User: The target is a helix-turn-helix protein from Enterobacterales, and the binder is an antibody Fv.

Target sequence: MNDINEKLGLFLRNERILNSLSGAELAEILNISQQQVSRYERGQHNFTVKFLIFYCKALHISLDKLITHVFLSESDIEFNAIYTTKFRAVELENSINNNK

Starting design: VH: EVQLVESGGGLVQPGGSLRLSCAASGFTLSDYNMNWVRQAPGKGLEWVGEIQPEFIDGTTHYAESVKGRFTISRDDSKNSLYLQMNSLKTEDTAVYYCARRRLFIPIFGEPEDDEYPWGQGTTVTVSS VL: DIVMTQTPLSLSVTPGQPASISCKSSQSMESRYGPVRLNWVLQKPGQSPQRLIYEVSNRDSGVPDRFSGSGSGTDFTLKISRVEAEDVGVYYCMQDRFLPTFGQGTKLEIK

The predicted pose of the binder on its target:
Amino acid sequence: MNDINEKLGLFLRNERILNSLSGAELAEILNISQQQVSRYERGQHNFTVKFLIFYCKALHISLDKLITHVFLSESDIEFNAIYTTKFRAVELENSINNNK
Amino acid sequence: EVQLVESGGGLVQPGGSLRLSCAASGFTLSDYNMNWVRQAPGKGLEWVGEIQPEFIDGTTHYAESVKGRFTISRDDSKNSLYLQMNSLKTEDTAVYYCARRRLFIPIFGEPEDDEYPWGQGTTVTVSS
Amino acid sequence: DIVMTQTPLSLSVTPGQPASISCKSSQSMESRYGPVRLNWVLQKPGQSPQRLIYEVSNRDSGVPDRFSGSGSGTDFTLKISRVEAEDVGVYYCMQDRFLPTFGQGTKLEIK
Repeated sequence: MNDINEKLGLFLRNERILNSLSGAELAEILNISQQQVSRYERGQHNFTVKFLIFYCKALHISLDKLITHVFLSESDIEFNAIYTTKFRAVELENSINNNK
Repeated sequence: EVQLVESGGGLVQPGGSLRLSCAASGFTLSDYNMNWVRQAPGKGLEWVGEIQPEFIDGTTHYAESVKGRFTISRDDSKNSLYLQMNSLKTEDTAVYYCARRRLFIPIFGEPEDDEYPWGQGTTVTVSS
Repeated sequence: DIVMTQTPLSLSVTPGQPASISCKSSQSMESRYGPVRLNWVLQKPGQSPQRLIYEVSNRDSGVPDRFSGSGSGTDFTLKISRVEAEDVGVYYCMQDRFLPTFGQGTKLEIK
């Protein structure tokens, strides 16, 4: 999945399901049609920043969750995990040496 | 404070065209779904159509009785709503009102909507 | 399309007496994530329509407390505890949960 609108759409659909909302129920919340919800979820429309904020408010999505699931690549996530592991190992090694 | 003023009505022959305007004041038109509602002489209120904000995608919806003949548009820079009516029929004779659809979730800290302004309406008469 | 059905379509009331108007929707208006978007609109003689009640039971600013709305699901009621001469007009129920639709209207008259 290489298109940002498709990534956003899929993310928002999954969040709708996590909120136990049907497409029709979300449509009512957003004051749009169910057909429009389906199109946004399938990545067939661009999101304006204003509408994306509105959509996220409706689904109680934090900025952190949006960035992590939509804008960060898998390599960004893997780098953070590797960096955290190495930093922890260095701290442990330093702690052992300082107690000597 | 919140006001909607309709204009552009008149007498027109069947098959003719007419363009109605709705000037909004006291609120930011670009934040709302906007509606046209009409009332034929001696009849009840009938929803005509709606237009969504541009920040969503500006989609329009119409009652079946007017679909294909009427077009709703908005000019948010002028805080104005329009209804283009083509191929007019005698049954389109009515007073036309514009109306603001209340948002379900406040996005931008809007005040409580304690008033629901309907203008005086604008009269369209379609007769030969 | 959601069909809104009002009864009665005409109502003649002695001043000071109560009045009741029923509205039935073709689908449930219930929402587990927000308010029920059922409204009452009054059109007084020679005037534009004005919203009277929103979200089933909330009176708009300036609406006297003798007006009350109630109901749930598909069945909704507007009541006037003591009808006054200024209450004459046509009352419409309207839903805007979906594309807006109106009831047929109920004409209230003083006898």

Where does the antibody sit?

Expert: It covers target helices and neighbouring loops, where hydrophobic Ile29, Ile32, Phe51 and Phe54 lie among polar residues such as Glu28, Gln36 and Lys50. Numbering is sequential along each chain. All structures and binding outcomes here are computed, and none is measured. Each step is compared with the baseline, the best design so far.

User: Tighter or looser binding after heavy-chain I56M?

Expert: Looser, by prediction. In CDR-H2, Ile56 rests against target Ile32 and Phe51, and its backbone hydrogen-bonds to Tyr40. The methionine variant has no reliable pose, but a flexible, unbranched side chain may fit this patch less snugly.

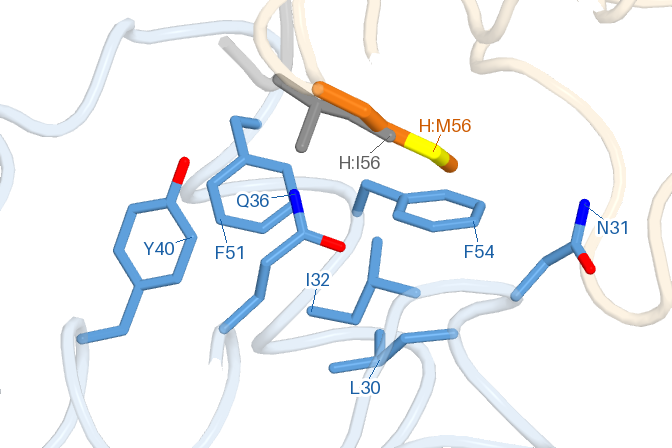
Heavy-chain I56M, with the old side chain gray, the new one orange, and target residues including Ile32, Tyr40 and Phe51 blue. Each close-up shows one of several predicted models, with close polar atoms joined by dashes; the text follows the consensus of the predictions, so the two can differ.

User: Heavy-chain R101G: good idea or bad idea for binding?

Expert: Bad idea; predicted binding drops. Arg101 in CDR-H3 only grazes target Asn31, and the variant cannot be placed confidently, so the contacts don't explain the loss. Glycine might loosen the loop.

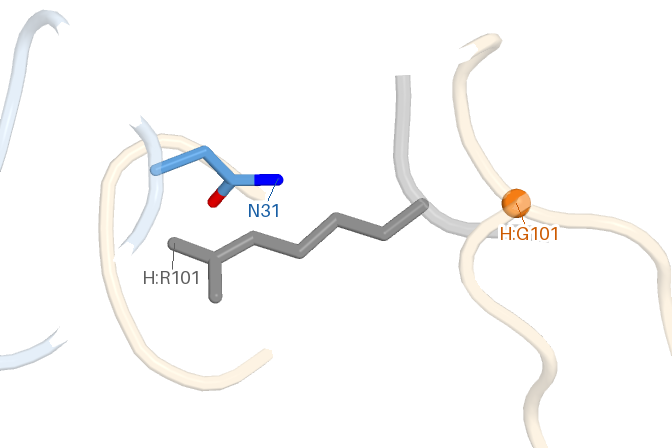
Heavy-chain R101G beside target Asn31.

User: Judge heavy-chain D57G: does binding drop?

Expert: Yes, it is predicted to drop. Asp57 in CDR-H2 hydrogen-bonds to target Gln36. The variant's pose is uncertain, but glycine has no side chain to accept that bond.

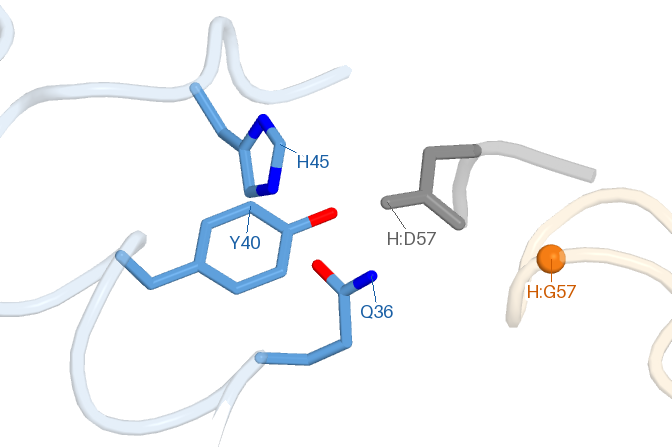
Heavy-chain D57G with target Gln36, Tyr40 and His45.

User: Does heavy-chain D31A give the target a stronger partner than the baseline?

Expert: No, a weaker one, as modelled. Asp31 in CDR-H1 forms a salt bridge with target Lys50. No dependable pose emerges with alanine, and losing the charge pair is the likely cost.

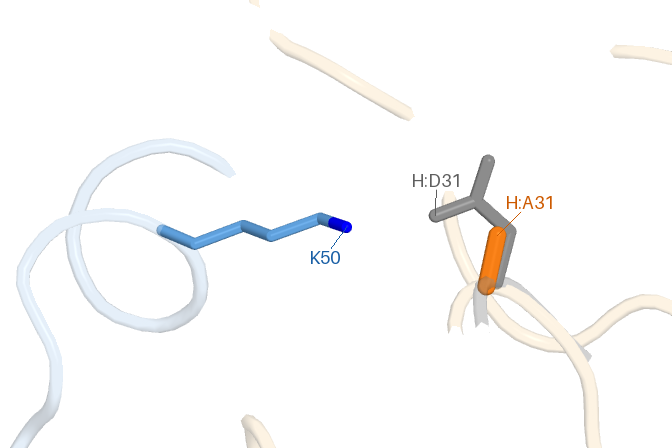
Heavy-chain D31A, laid onto the baseline's pose, near target Lys50.

User: If heavy-chain F104G were built, would it beat the baseline?

Expert: Probably not; it is expected to fall short. Phe104 in CDR-H3 leans on target Ile29. Glycine offers no side chain in exchange and may make the loop floppier, though the variant's placement is unresolved.

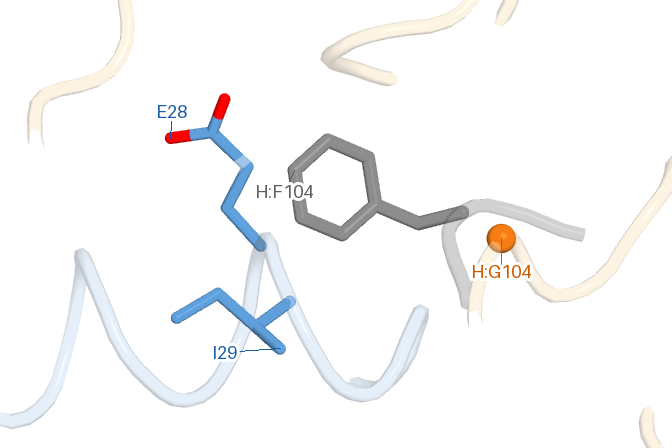
Heavy-chain F104G with target Glu28 and Ile29.

User: Tighter or looser after heavy-chain Q52L?

Expert: Much looser, in the prediction. Gln52 in CDR-H2 lies against target Ile32 and hydrogen-bonds to Gln36. Leucine yields no trustworthy pose. It has similar bulk but no polar group, which suggests that the amide matters.

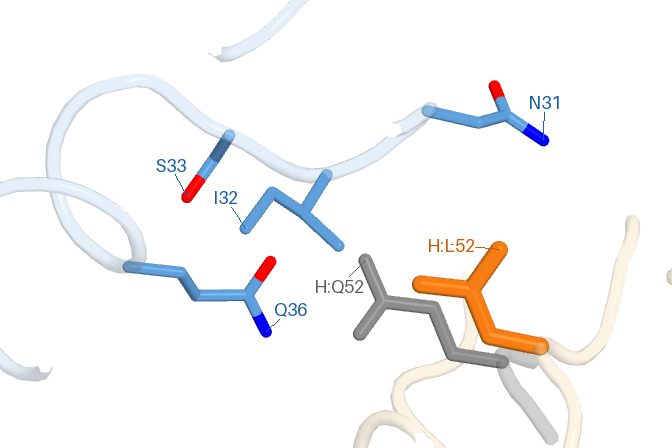
Heavy-chain Q52L with target Asn31, Ile32, Ser33 and Gln36.

User: Is heavy-chain D31K a good idea or a bad one?

Expert: A bad one; computed affinity falls steeply. The aspartate that pairs with target Lys50 becomes a positive residue. The new geometry is unclear, but repulsion would explain why lysine fares worse than alanine.

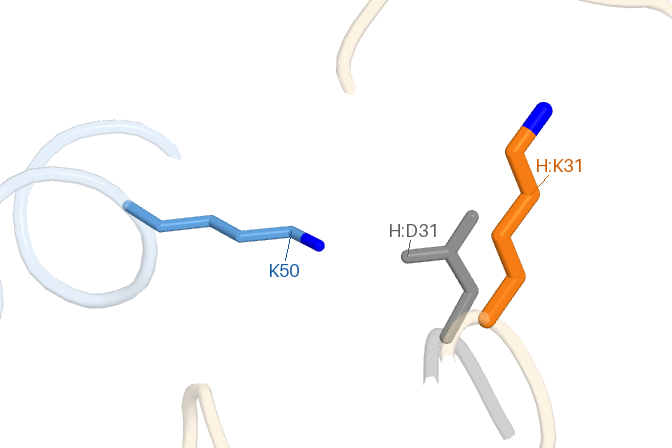
Heavy-chain D31K, overlaid on the baseline's pose, beside target Lys50.

User: Judge light-chain R97T: does binding drop?

Expert: Yes, predicted binding drops sharply. Arg97 in CDR-L3 lies against target Glu28 and forms a salt bridge with it. Short, neutral threonine probably supplies neither the reach nor the charge, although its contacts cannot be assigned.

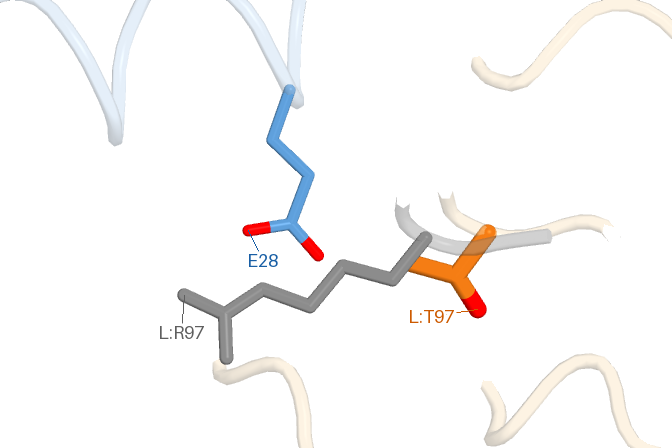
Light-chain R97T beside target Glu28.

User: Could you check whether heavy-chain D57Y makes a stronger partner?

Expert: It makes a far weaker one, by prediction, with no settled pose. Tyrosine probably forfeits the hydrogen bond from Asp57 to target Gln36. Since it fares worse than glycine, its ring may also crowd the site.

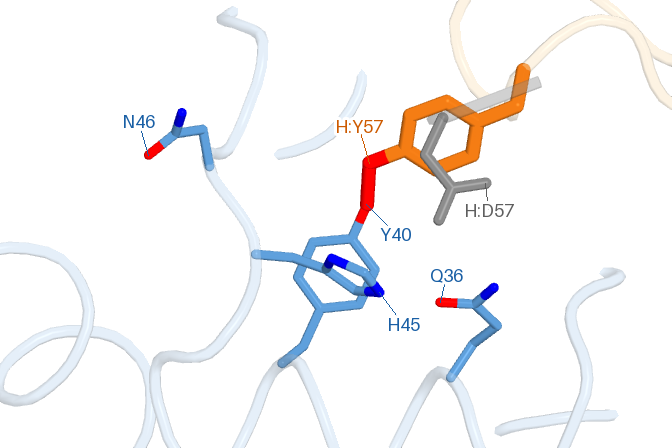
Heavy-chain D57Y with target Gln36, Tyr40, His45 and Asn46.

User: Would heavy-chain F108L beat the baseline if built?

Expert: Probably not; they are predicted to be about even. Phe108 in CDR-H3 rests on target Lys50, whereas leucine just brushes Ile53. A backbone hydrogen bond to target Lys57 shifts from heavy-chain Ile107 to Pro106. The ring seems dispensable, but the starting design remains the baseline.

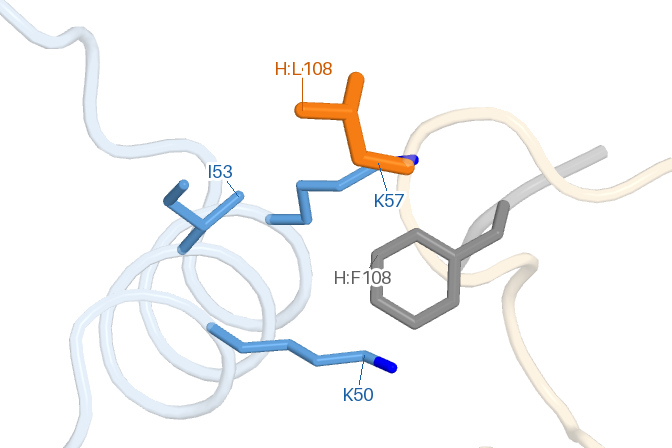
Heavy-chain F108L with target Lys50, Ile53 and Lys57.

User: Tighter or looser after light-chain R97E?

Expert: Far looser, as computed. An acid replaces the arginine that pairs with target Glu28, and no convincing pose results. Repulsion may contribute, but threonine's result suggests that losing arginine is costly enough.

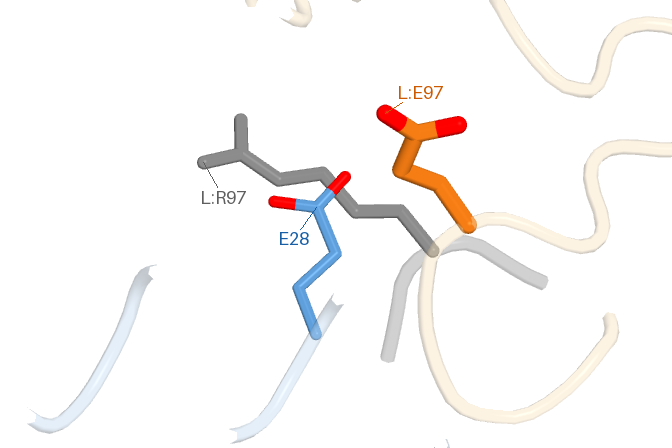
Light-chain R97E beside target Glu28.

User: Heavy-chain F55G: good idea or bad?

Expert: Bad; expected binding plunges. Phe55 in CDR-H2 nestles against target Lys50 and Phe51, and its backbone hydrogen-bonds to Thr48. The variant's position is uncertain, but glycine presumably loses the packing and may unsettle that backbone.

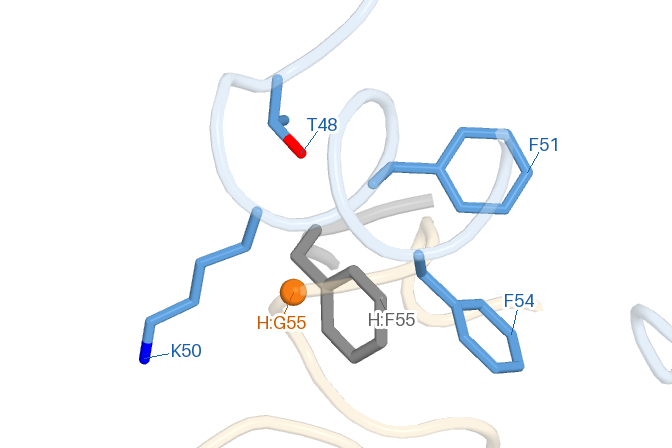
Heavy-chain F55G with target Thr48, Lys50, Phe51 and Phe54.

User: Judge heavy-chain F108P: does binding drop?

Expert: No, predicted binding climbs, and this becomes the baseline. Where phenylalanine meets only target Lys50, proline contacts Lys50, Ile53 and Phe54. Its compact ring may suit this helix face while stiffening CDR-H3.

Other heavy-chain contacts shift too. Phe55 gains target Phe54 and Leu103 gains target Asn31. Meanwhile, heavy-chain Asn33 loses its hydrogen bond to the Asn31 backbone, and Ile107 lets go of target Phe54 and Lys57. The benefit may reflect this whole rearrangement.

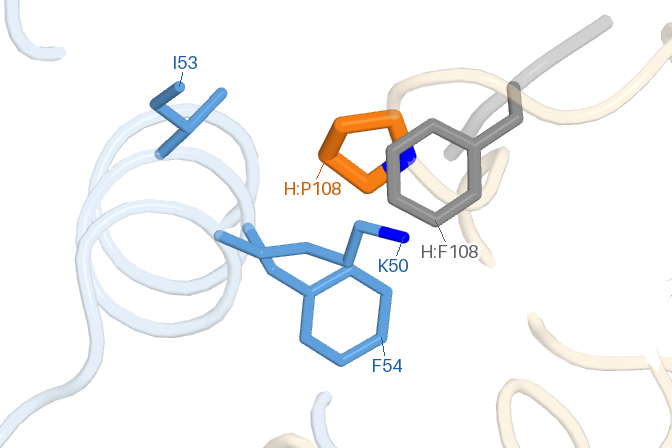
Heavy-chain F108P with target Lys50, Ile53 and Phe54.

User: Does adding heavy-chain F104N give the target a stronger partner?

Expert: Yes, a stronger one, as modelled, and it is carried forward. In the baseline, Phe104 lies against target Glu28 and Ile29. Asparagine instead hydrogen-bonds to the backbone of both, touches target Asn31 and bonds to it through its own backbone. Heavy-chain Ile56 also gains contact with target Phe54 and loses its bond to Tyr40.

Exposed backbone seems to suit a small amide here. Glycine, tried on the starting design, removes the ring without offering such side-chain bonds.

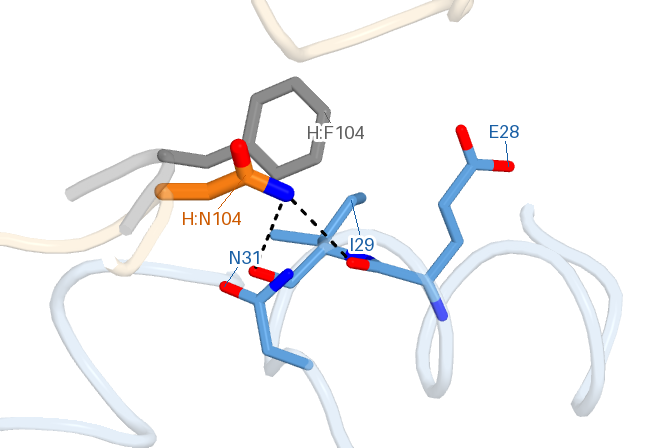
Heavy-chain F104N with target Glu28, Ile29 and Asn31.

User: Assuming light-chain G34A were added, would it beat the baseline?

Expert: Most likely, yes; predicted binding improves, and the substitution is kept. Gly34 in CDR-L1 has no lasting target contact, while alanine tucks against target Glu28 and Ile29. The added methyl group apparently fills a small gap, outweighing a lost hydrogen bond from light-chain Arg32 to the backbone of target Ser20.

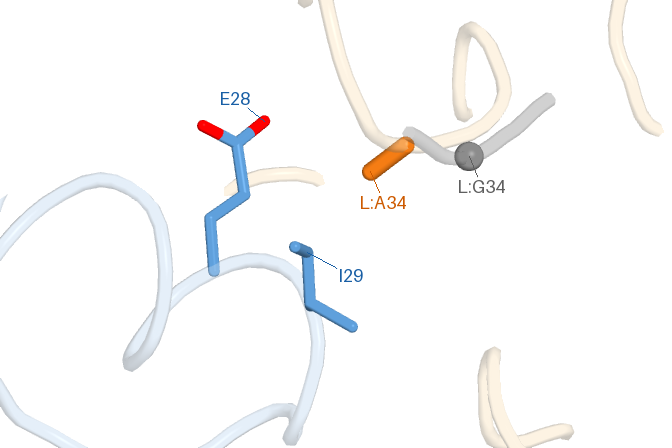
Light-chain G34A with target Glu28 and Ile29.

User: Tighter or looser after heavy-chain I105S?

Expert: Much looser, by prediction, so the baseline stands. Ile105 in CDR-H3 spans target Ile29, Phe54, Lys57 and Ala58. Serine hydrogen-bonds to the Ile29 backbone but keeps only the Phe54 packing.

Elsewhere, heavy-chain Asp57 loses its salt bridge to target Arg39 and its hydrogen bond to Tyr40, and the heavy-chain Ile56 backbone switches from target His45 to Tyr40. New contacts from heavy-chain Asn104 to target Ile29 and from Pro108 to target Lys50 apparently cannot make up for these losses.

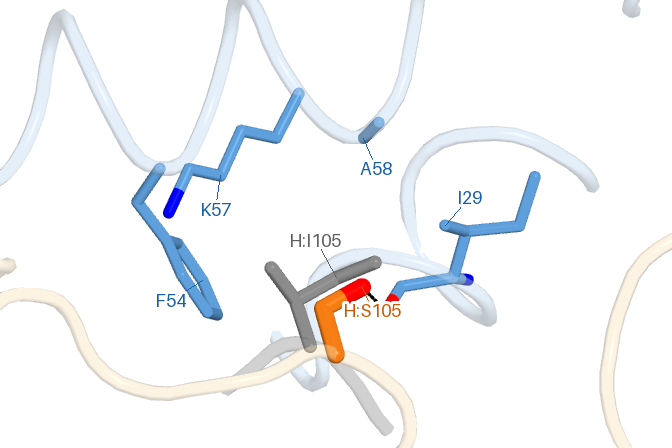
Heavy-chain I105S with target Ile29, Phe54, Lys57 and Ala58.

User: Which design ranks best overall?

Expert: The one with heavy-chain F108P and F104N plus light-chain G34A. It is predicted to bind far better than the start, with a confidently modelled interface.

Final design: VH: EVQLVESGGGLVQPGGSLRLSCAASGFTLSDYNMNWVRQAPGKGLEWVGEIQPEFIDGTTHYAESVKGRFTISRDDSKNSLYLQMNSLKTEDTAVYYCARRRLNIPIPGEPEDDEYPWGQGTTVTVSS VL: DIVMTQTPLSLSVTPGQPASISCKSSQSMESRYAPVRLNWVLQKPGQSPQRLIYEVSNRDSGVPDRFSGSGSGTDFTLKISRVEAEDVGVYYCMQDRFLPTFGQGTKLEIK

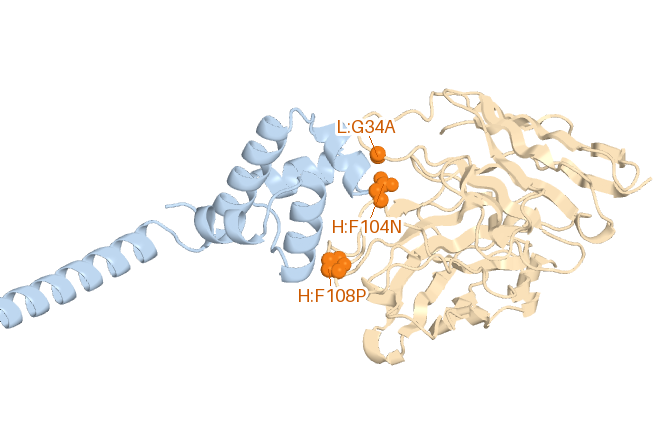
The whole final complex, with the target pale blue, the binder pale orange and side chains that differ from the start as orange spheres.

User: What does this target want from a binder?

Expert: The predictions favor opposite charges at two points: heavy-chain Asp31 facing target Lys50, and light-chain Arg97 facing target Glu28. Around target Gln36 they favor hydrogen-bonding partners, namely heavy-chain Gln52 and Asp57, the latter also pairing with target Arg39 in the final design.

Hydrophobic heavy-chain Phe55, Ile56 and Ile105 carry much of the packing over target Ile29, Ile32, Phe51 and Phe54. Nearby, compact residues do best: proline at heavy-chain 108, a backbone-bonding asparagine at heavy-chain 104 and alanine at light-chain 34. Heavy-chain Thr59 and light-chain Tyr33 also make contact, but no step tests them.

The predictions disfavor neutralizing or reversing those charges, putting leucine or tyrosine in place of the Gln36 partners, and swapping heavy-chain Ile56 for methionine or Ile105 for serine. They also disfavor glycine at every position where it is introduced.